Minibinder against an HxlR-family regulator, worked through change by change

The target is a transcriptional regulator of the HxlR family from Actinomycetes (the chain used here may be one domain of it).

Target sequence: MSPESKISGPIDDEPACSIERSLQILGERWALLVLREIFAGRHRFAEIQASLGVAPNLLSARLKLLVEAGVVRTRTYQEPGSRHRRSYHLTQAGEELRIVLAALQQWGDRHRPRPSGPSSLRRTRSTGEAVNVGFVDEEGREVPCAEVAFVVEPAPGD

Starting binder, 66 residues: MNYYAEALEMLLENEELKEEAFDYIEIIVDKKIPISKELKERIIDFLEKYGDKSDDYYENLKKILQ

Here is the predicted structure of the unmutated complex.
């Protein structure tokens, strides 16, 4: 496989596979776990770093990646009698990754279970009822995983 | 060395993380975490370099550390 086959000139060199494009951001070590911390309400660098135990330079690189990708944004805030501080928050694109994290959690709980059970659960905000990740059709009906096919798009043009 | 002190040593070497370094300095001061004389001197130098000298906040941090 030669990486130079389509490199020259101003052409689209993004991978065709959507999963591969997503992994350019989410496939970096710790990227999804950093997002998990922000979903859990940890918005300051020190909070995230203490929770994960990751080296500060690595956490910085992952936060920078997520900010540059438009998944995370920074905000500045100031408490009375204190300096301005930076916090990290999900963008709309970042919020849409909640279901990806949930799917990983669901799979991990089922296929890589802890003896003590799941460390956290997914529940609706309004009723506290448990939810699961699954496929739904256009009418909102659950579709079994085995019925879902990934269909390859036809080549464009000729 | 304490977890926050170790993290701060790494942060002090990266100018892109200076705002985060301030967070760790505040944690060390607030929790009265023991730090080495060398780290204390590095923190004071950092506050001199990056702190707003017109803002009492930074001068107060230096006083507490000295």

Everything below about structure, contacts and binding is a computational inference; none of it was observed in an experiment.

Trial 1 was E26F, tested on the starting design, which was the first incumbent. Binding to the target was what was assessed, and the variant was predicted to bind less strongly than the incumbent. Glu26 sits on the binder's helix 2, where it formed salt bridges with the target's Arg83 and Arg85. With Phe26 the model no longer settled on a reliable placement, so there are no new contacts to read. A likely reason is that Phe has no negative charge to offer two arginines. The starting design stayed the incumbent.

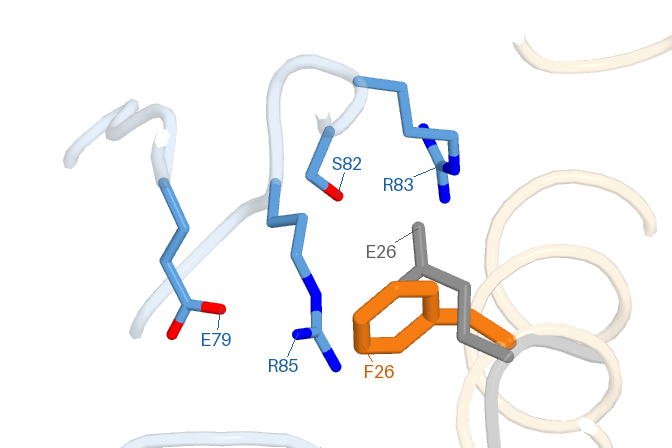
E26F in close-up, with the old side chain in gray, the new one in orange and the target's Glu79, Ser82, Arg83 and Arg85 in blue. Each close-up shows one of several predicted models, with close polar atoms joined by dashes; the text counts only contacts that most of the models share.

Re: A7T/E20D/D30E on this binder (trial 2), the prediction was that it binds the target more loosely than the incumbent. Glu20, on helix 2, had been the busy one of the three: it lay against the target's Phe45, paired with Arg86 and hydrogen-bonded to Tyr88. Ala7 on helix 1 only just reached Gln49 and Pro56, and Asp30 had no lasting contact. The variant's pose was too uncertain to interpret. Asp keeps the charge of Glu but is shorter, which may have cost some of Glu20's reach, though the three changes were never separated. None was kept.

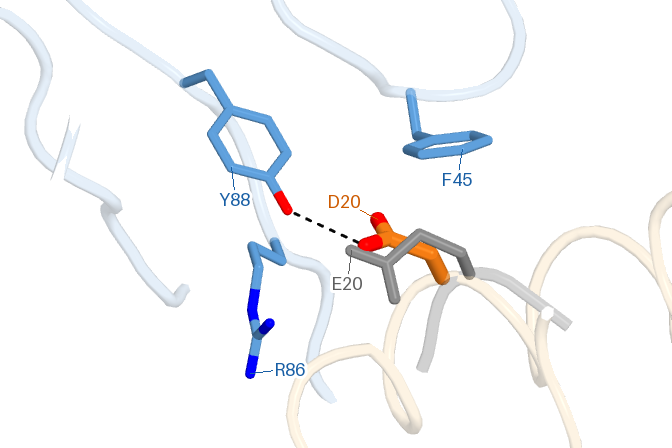
E20D in close-up, with the target's Phe45, Arg86 and Tyr88.

For the E16R/E20S/D23Y variant in trial 3, predicted affinity for the target fell relative to the incumbent. Glu16, in a loop, had touched nothing steadily. Glu20 had the contacts just described, and Asp23, one turn further along helix 2, formed a salt bridge with the target's Arg83. No dependable pose came back for the variant. Together the changes removed two acidic side chains facing an arginine-rich patch and added a basic one, which plausibly hurt, but the blame can't be divided. The incumbent was unchanged.

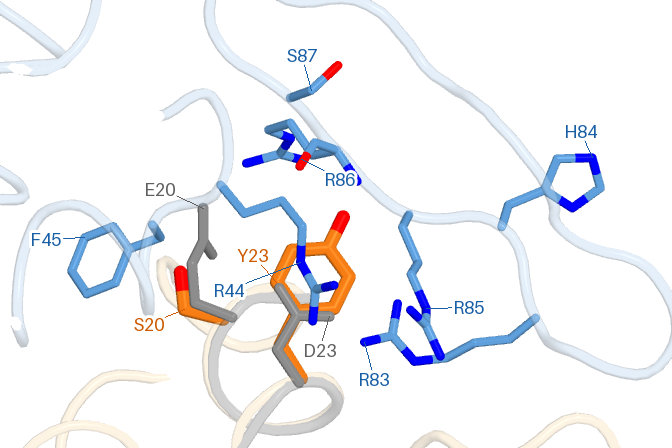
D23Y and E20S in close-up, with the variant laid onto the earlier design's pose, beside the target's Arg44, Phe45, Arg83, His84, Arg85, Arg86 and Ser87.

Trial 4 combined Y3H/L17K/Y57N. Its binding to the target was predicted to be weaker than the incumbent's. Tyr3, on helix 1, had hydrogen-bonded to Gln49 and to the backbone of Gln49 and Ala50, while also lying against both residues. Leu17, in the loop before helix 2, rested on Ser60, and Tyr57 on helix 4 covered Ser82 and Arg83. The model lost its grip on where the variant sits. All three positions gave up a larger aromatic or greasy side chain for a more polar one, which may have weakened the packing, but nothing here says which change mattered most. The starting design remained the incumbent.

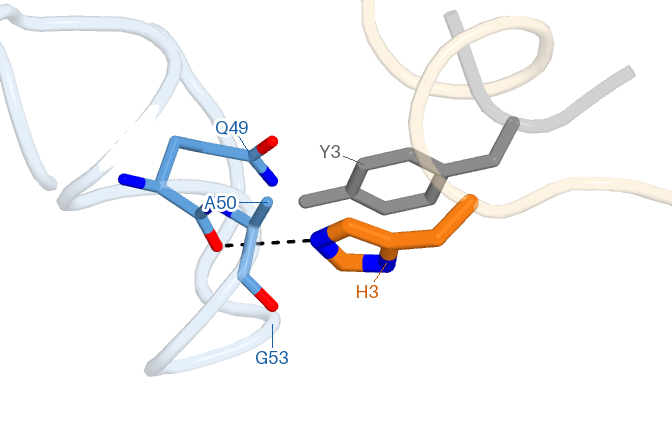
Y3H in close-up, with the target's Gln49, Ala50 and Gly53.

Re: Y3L/L11V/F22L on this binder (trial 5), it was predicted to bind the target much more tightly than the incumbent. That is surprising at position 3, because Leu3 had no steady contact at all where Tyr3 had made several hydrogen bonds. Val11, on helix 1, still sat against Pro56 as Leu11 had, and Leu22, on helix 2, still covered Arg83 as Phe22 had. Elsewhere, Leu17 reached Phe45, Asp23 added a salt bridge with Arg44, and Tyr57 swapped its packing on Ser82 for a hydrogen bond to Arg83. These gains fit a better overall seating, but the three changes came together and can't be credited singly. All three were carried forward in the new incumbent.

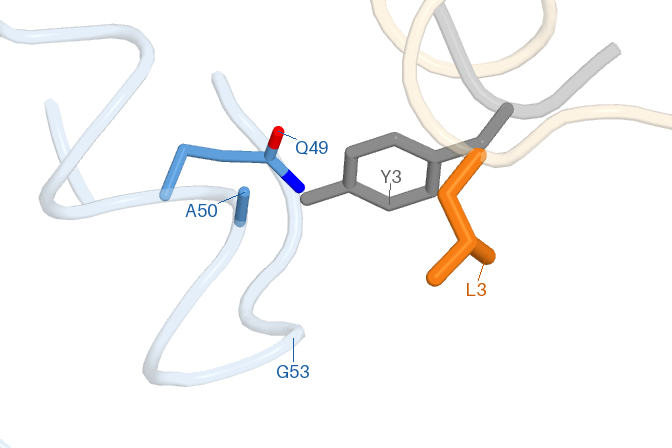
Y3L in close-up, with the target's Gln49, Ala50 and Gly53.

Trial 6 put E26F onto the new incumbent. For this variant, predicted affinity for the target fell a long way. Glu26 had again been bridging to Arg83 and Arg85, whereas Phe26 made only marginal contact with Arg85. Asp23 also lost its salt bridge with Arg44, and Leu17 moved off Ser60 and onto Pro56, while Tyr4 picked up Ala46. Here the pose could be read, and it supports the inference from the first attempt: an uncharged ring can't replace an acid between these arginines. Glu26 stayed.

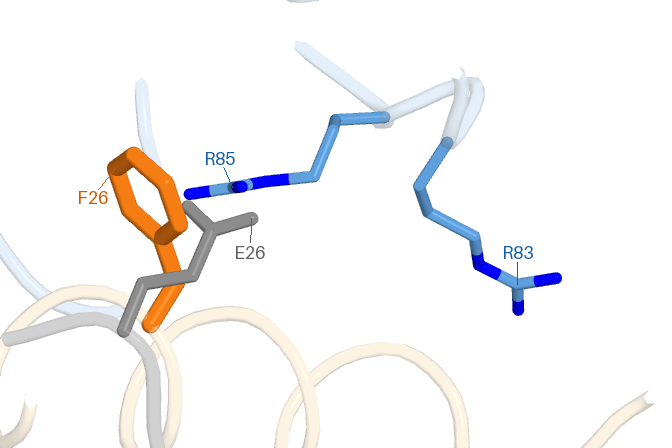
E26F on the newer design in close-up, with the target's Arg83 and Arg85.

Trial 7 was D52G. Binding to the target was assessed once more, and the variant was predicted to bind about as strongly as the incumbent. Position 52 is in a loop, and neither Asp nor Gly made a lasting contact with the target. Glu26 gained a salt bridge with Arg44, with no clear benefit. A residue that doesn't touch the target can often be changed at little cost, and that seems to be the case here. The change was not carried forward.

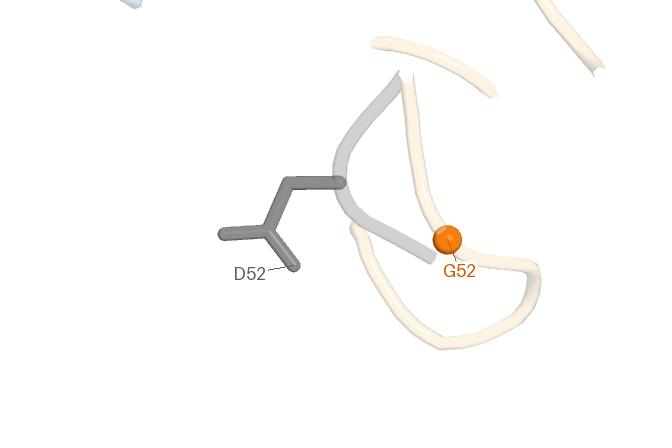
D52G in close-up, with the old binder laid onto the new pose and no target residue close enough to be drawn.

Re: L17K on this binder (trial 8), the prediction was far looser binding to the target. In the incumbent, Leu17 lay against the target's Phe45 and Ser60. With Lys17 the model could not place the binder with any assurance. Putting a positive charge where a greasy side chain had met an aromatic ring probably costs more than it returns. Leu17 was retained.

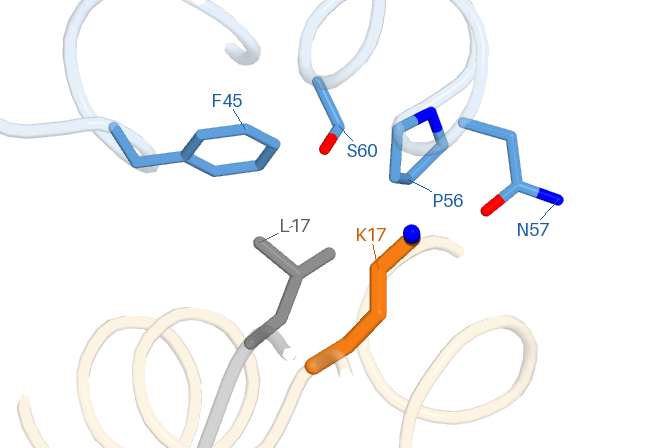
L17K in close-up, with the target's Phe45, Pro56, Asn57 and Ser60.

For the L22I variant in trial 9, predicted affinity for the target dropped relative to the incumbent, though not as far as with L17K. Ile22 still packed against Arg83, just as Leu22 had. The differences appeared elsewhere: Leu17 lost Ser60, and Tyr57 lost its hydrogen bond to Arg83. Leu and Ile are equally greasy but branch differently, so shape is the likelier issue. Leu22 stayed.

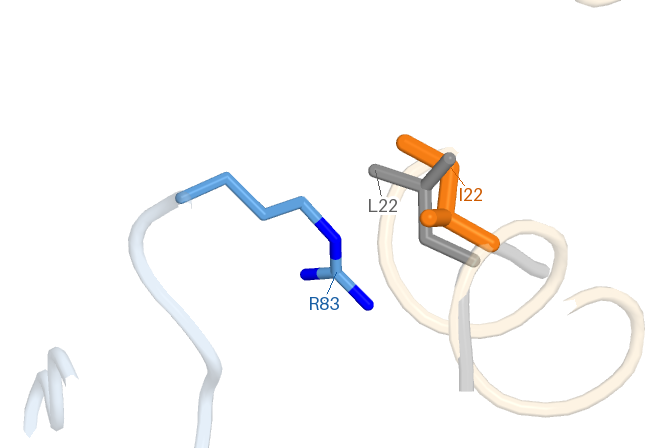
L22I in close-up, with the target's Arg83.

Trial 10 was E19R/E26A/D55E, and its binding to the target was predicted to be much weaker than the incumbent's. Glu19, at the start of helix 2, had packed on His84 and hydrogen-bonded to Arg83 through its own backbone. Arg19 covered His84, Arg85 and Arg86, but that set its positive charge close to Arg86's. Ala26 lost both salt bridges made by Glu26, and position 55, in a loop, had no steady contact before or after. Tyr57 regained Ser82. Less negative charge facing the arginines is a reasonable explanation, shared between positions 19 and 26. The incumbent held.

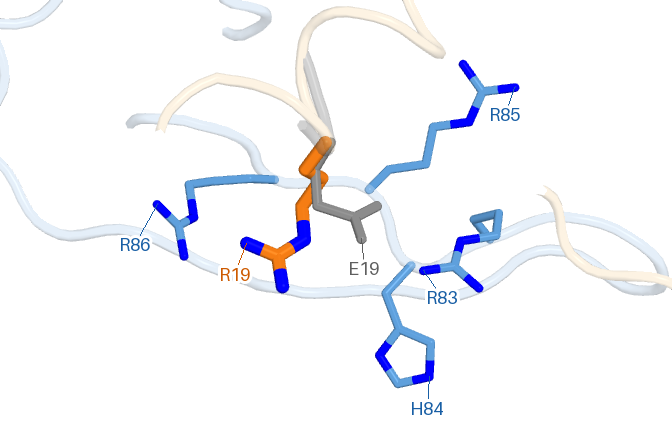
E19R in close-up, with the target's Arg83, His84, Arg85 and Arg86.

Re: V11Q on this binder (trial 11), it was predicted to bind the target far more loosely. Val11 had been sitting on Pro56, and with Gln11 no trustworthy pose emerged. A polar side chain is probably a poor partner for proline at this point, where both Leu and Val had packed. Val11 was kept.

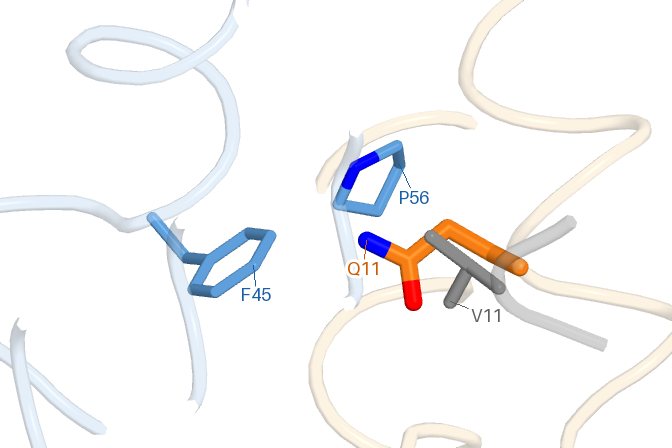
V11Q in close-up, with the target's Phe45 and Pro56.

For the N14H/L17F/E26Y variant in trial 12, predicted affinity for the target fell heavily. Asn14, in the loop after helix 1, had hydrogen-bonded to the target's Asn57; Leu17 had covered Phe45 and Ser60; Glu26 had paired with Arg83 and Arg85. The variant's pose was unreliable, so the replacements can't be judged one by one. Tyr26, like Phe26, lacks the acid's charge, which may be part of the story. The incumbent carried on unchanged.

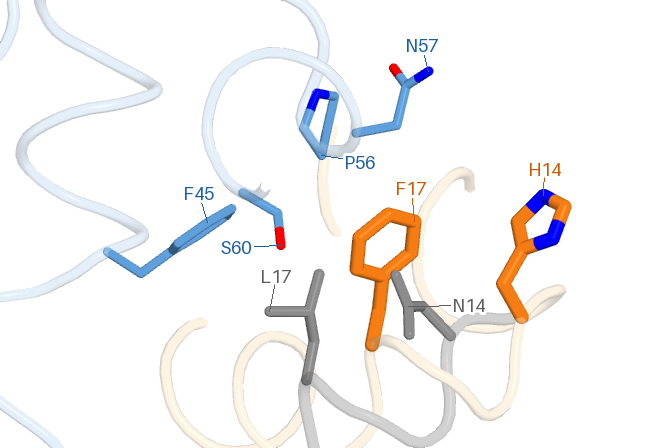
L17F and N14H in close-up, with the target's Phe45, Pro56, Asn57 and Ser60.

Trial 13 was D23S. The variant was predicted to bind the target more strongly than the incumbent. Asp23 had formed salt bridges with Arg44 and Arg83, and Ser23 gave those up. Instead, its side chain hydrogen-bonded to the backbone of Phe45 and Ala46 and it packed on Phe45. The whole pose shifted: Leu17 left Phe45 and Ser60 for Pro56 and Asn57, Tyr4 reached Ala46, and Glu20 lost its salt bridge with Arg86. A small, polar side chain seems to suit this spot better than a charged one. D23S joined the three earlier changes in the new incumbent.

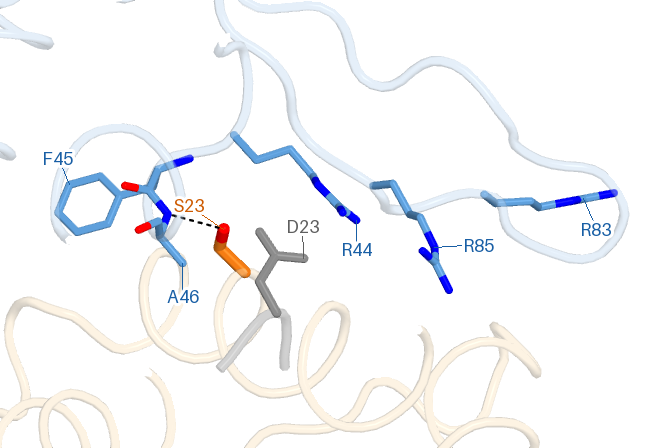
D23S in close-up, with the target's Arg44, Phe45, Ala46, Arg83 and Arg85.

Re: A7I/E26K/I27E on this binder (trial 14), the prediction was much looser binding to the target. Ala7 had only grazed Gln49. Glu26 now lay along Arg85, and Ile27, next to it on helix 2, packed on Arg44 and Ala46. No firm pose was found for the variant. Lys26 would bring positive charge towards an arginine, a likely penalty, but the effects of the three changes can't be told apart. None was adopted.

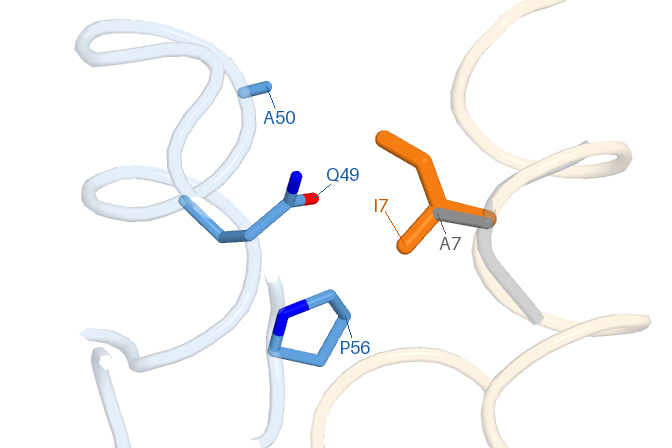
A7I in close-up, with the variant laid onto the earlier design's pose, beside the target's Gln49, Ala50 and Pro56.

For the N14Q/Y24K/D30N variant in trial 15, predicted affinity for the target fell far below the incumbent's. Tyr24, on helix 2, had packed on Phe45 and Ala46 and hydrogen-bonded to Gln49. Asp30, further along that helix, was now in salt bridges with Arg44 and Arg85, while Asn14 made only slight contact with Asn57. The model gave no clear placement afterwards. Losing an aromatic ring and an acid together could well explain the drop, in unknown shares. The incumbent stood.

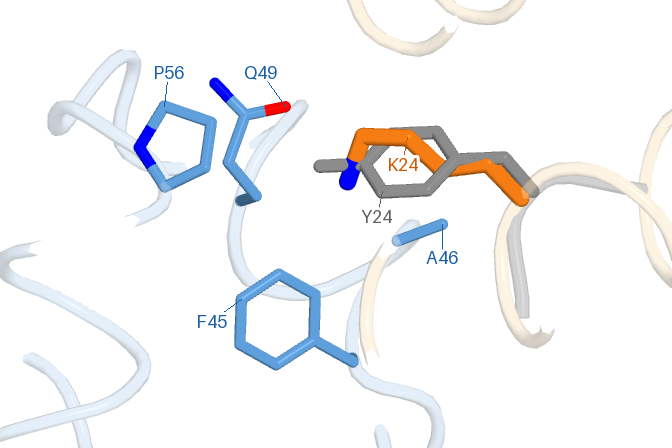
Y24K in close-up, with the variant laid onto the earlier design's pose, beside the target's Phe45, Ala46, Gln49 and Pro56.

Trial 16 was E20Q, and its binding to the target was predicted to be far weaker than the incumbent's. Glu20 had packed on Phe45 and hydrogen-bonded to Ser60. Gln20 kept the first contact and lost the second, and Ser23 came away from Phe45. New contacts from Tyr57 to Ser82 and from Tyr58 to Arg83 evidently didn't compensate. Gln is nearly the same size as Glu, so the missing negative charge is the likeliest culprit. Glu20 stayed.

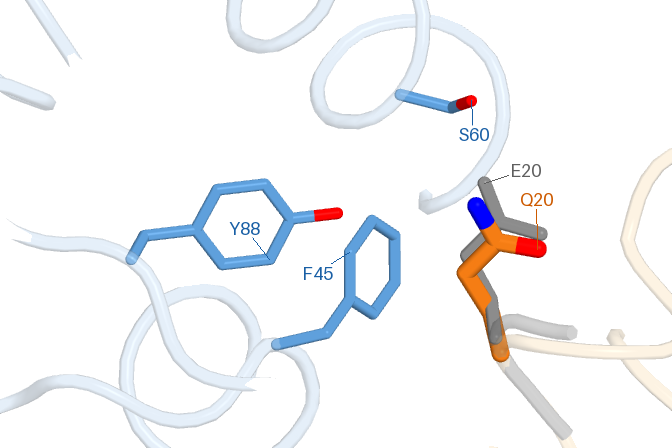
E20Q in close-up, with the target's Phe45, Ser60 and Tyr88.

Re: L17F on this binder (trial 17), it was predicted to bind the target far more loosely. Leu17 had been packing on Pro56 and Asn57, and with Phe17 the pose became unreliable. Phe is greasy too, so its larger, flat ring may simply not fit where Leu does. Leu17 was kept.

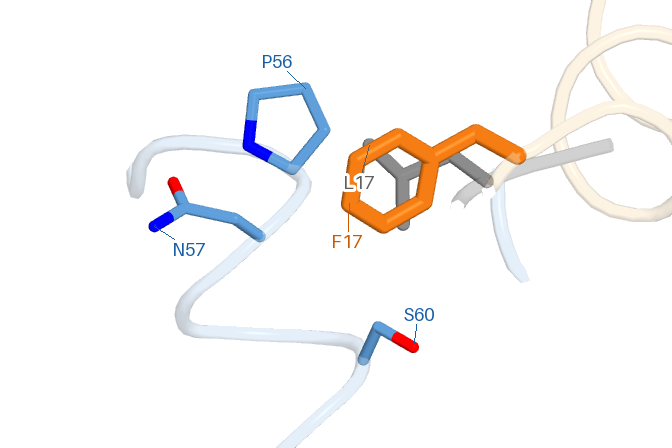
L17F in close-up, with the target's Pro56, Asn57 and Ser60.

The overall best was therefore the trial 13 design, carrying Y3L/L11V/F22L and D23S, with predicted binding far stronger than the starting design's.

Final binder: MNLYAEALEMVLENEELKEEALSYIEIIVDKKIPISKELKERIIDFLEKYGDKSDDYYENLKKILQ

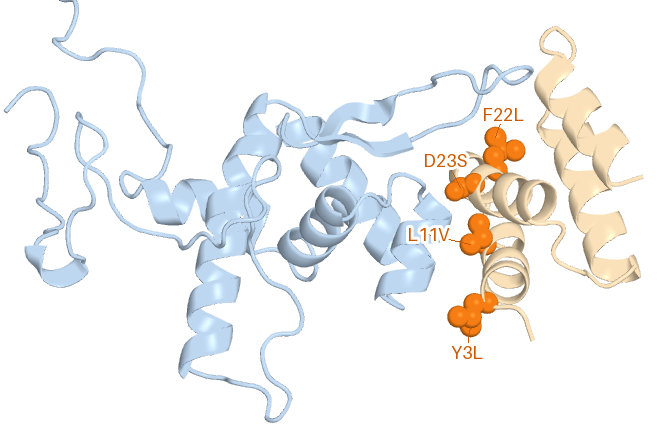
The whole final complex, with the target in pale blue, the binder in pale orange and the side chains that differ from the start as orange spheres.

What does this target want from a binder? The predictions favor helix 2 as the core of the interface, supported by helix 1 and the loop between them. Keep Glu at 26, facing the target's arginines: Phe lost there twice on its own, and Ala, Tyr and Lys lost in combinations. Keep Glu at 20 as well, since Gln alone was costly. Asp30 and Glu19 look useful for the same reason, but they were only tested alongside other changes. Acid isn't the answer everywhere, though: at 23, small polar Ser beat Asp by reaching the backbone of Phe45 and Ala46.

The greasy positions are particular about shape. Position 17 favors Leu, with both Lys and Phe predicted to be much worse. Position 22 favors Leu over Ile, and 11 wants a nonpolar side chain against Pro56, not Gln. Tyr24 appears worth keeping for its packing on Phe45 and Ala46, though that rests on a combined trial. The benefit of Leu3 is similarly unproven, because it arrived with two other changes. Loop position 52 looks free to vary. Above all, avoid adding positive charge near Arg44, Arg83, Arg85 and Arg86, and avoid trading away a well-fitted Leu merely because the replacement is also greasy.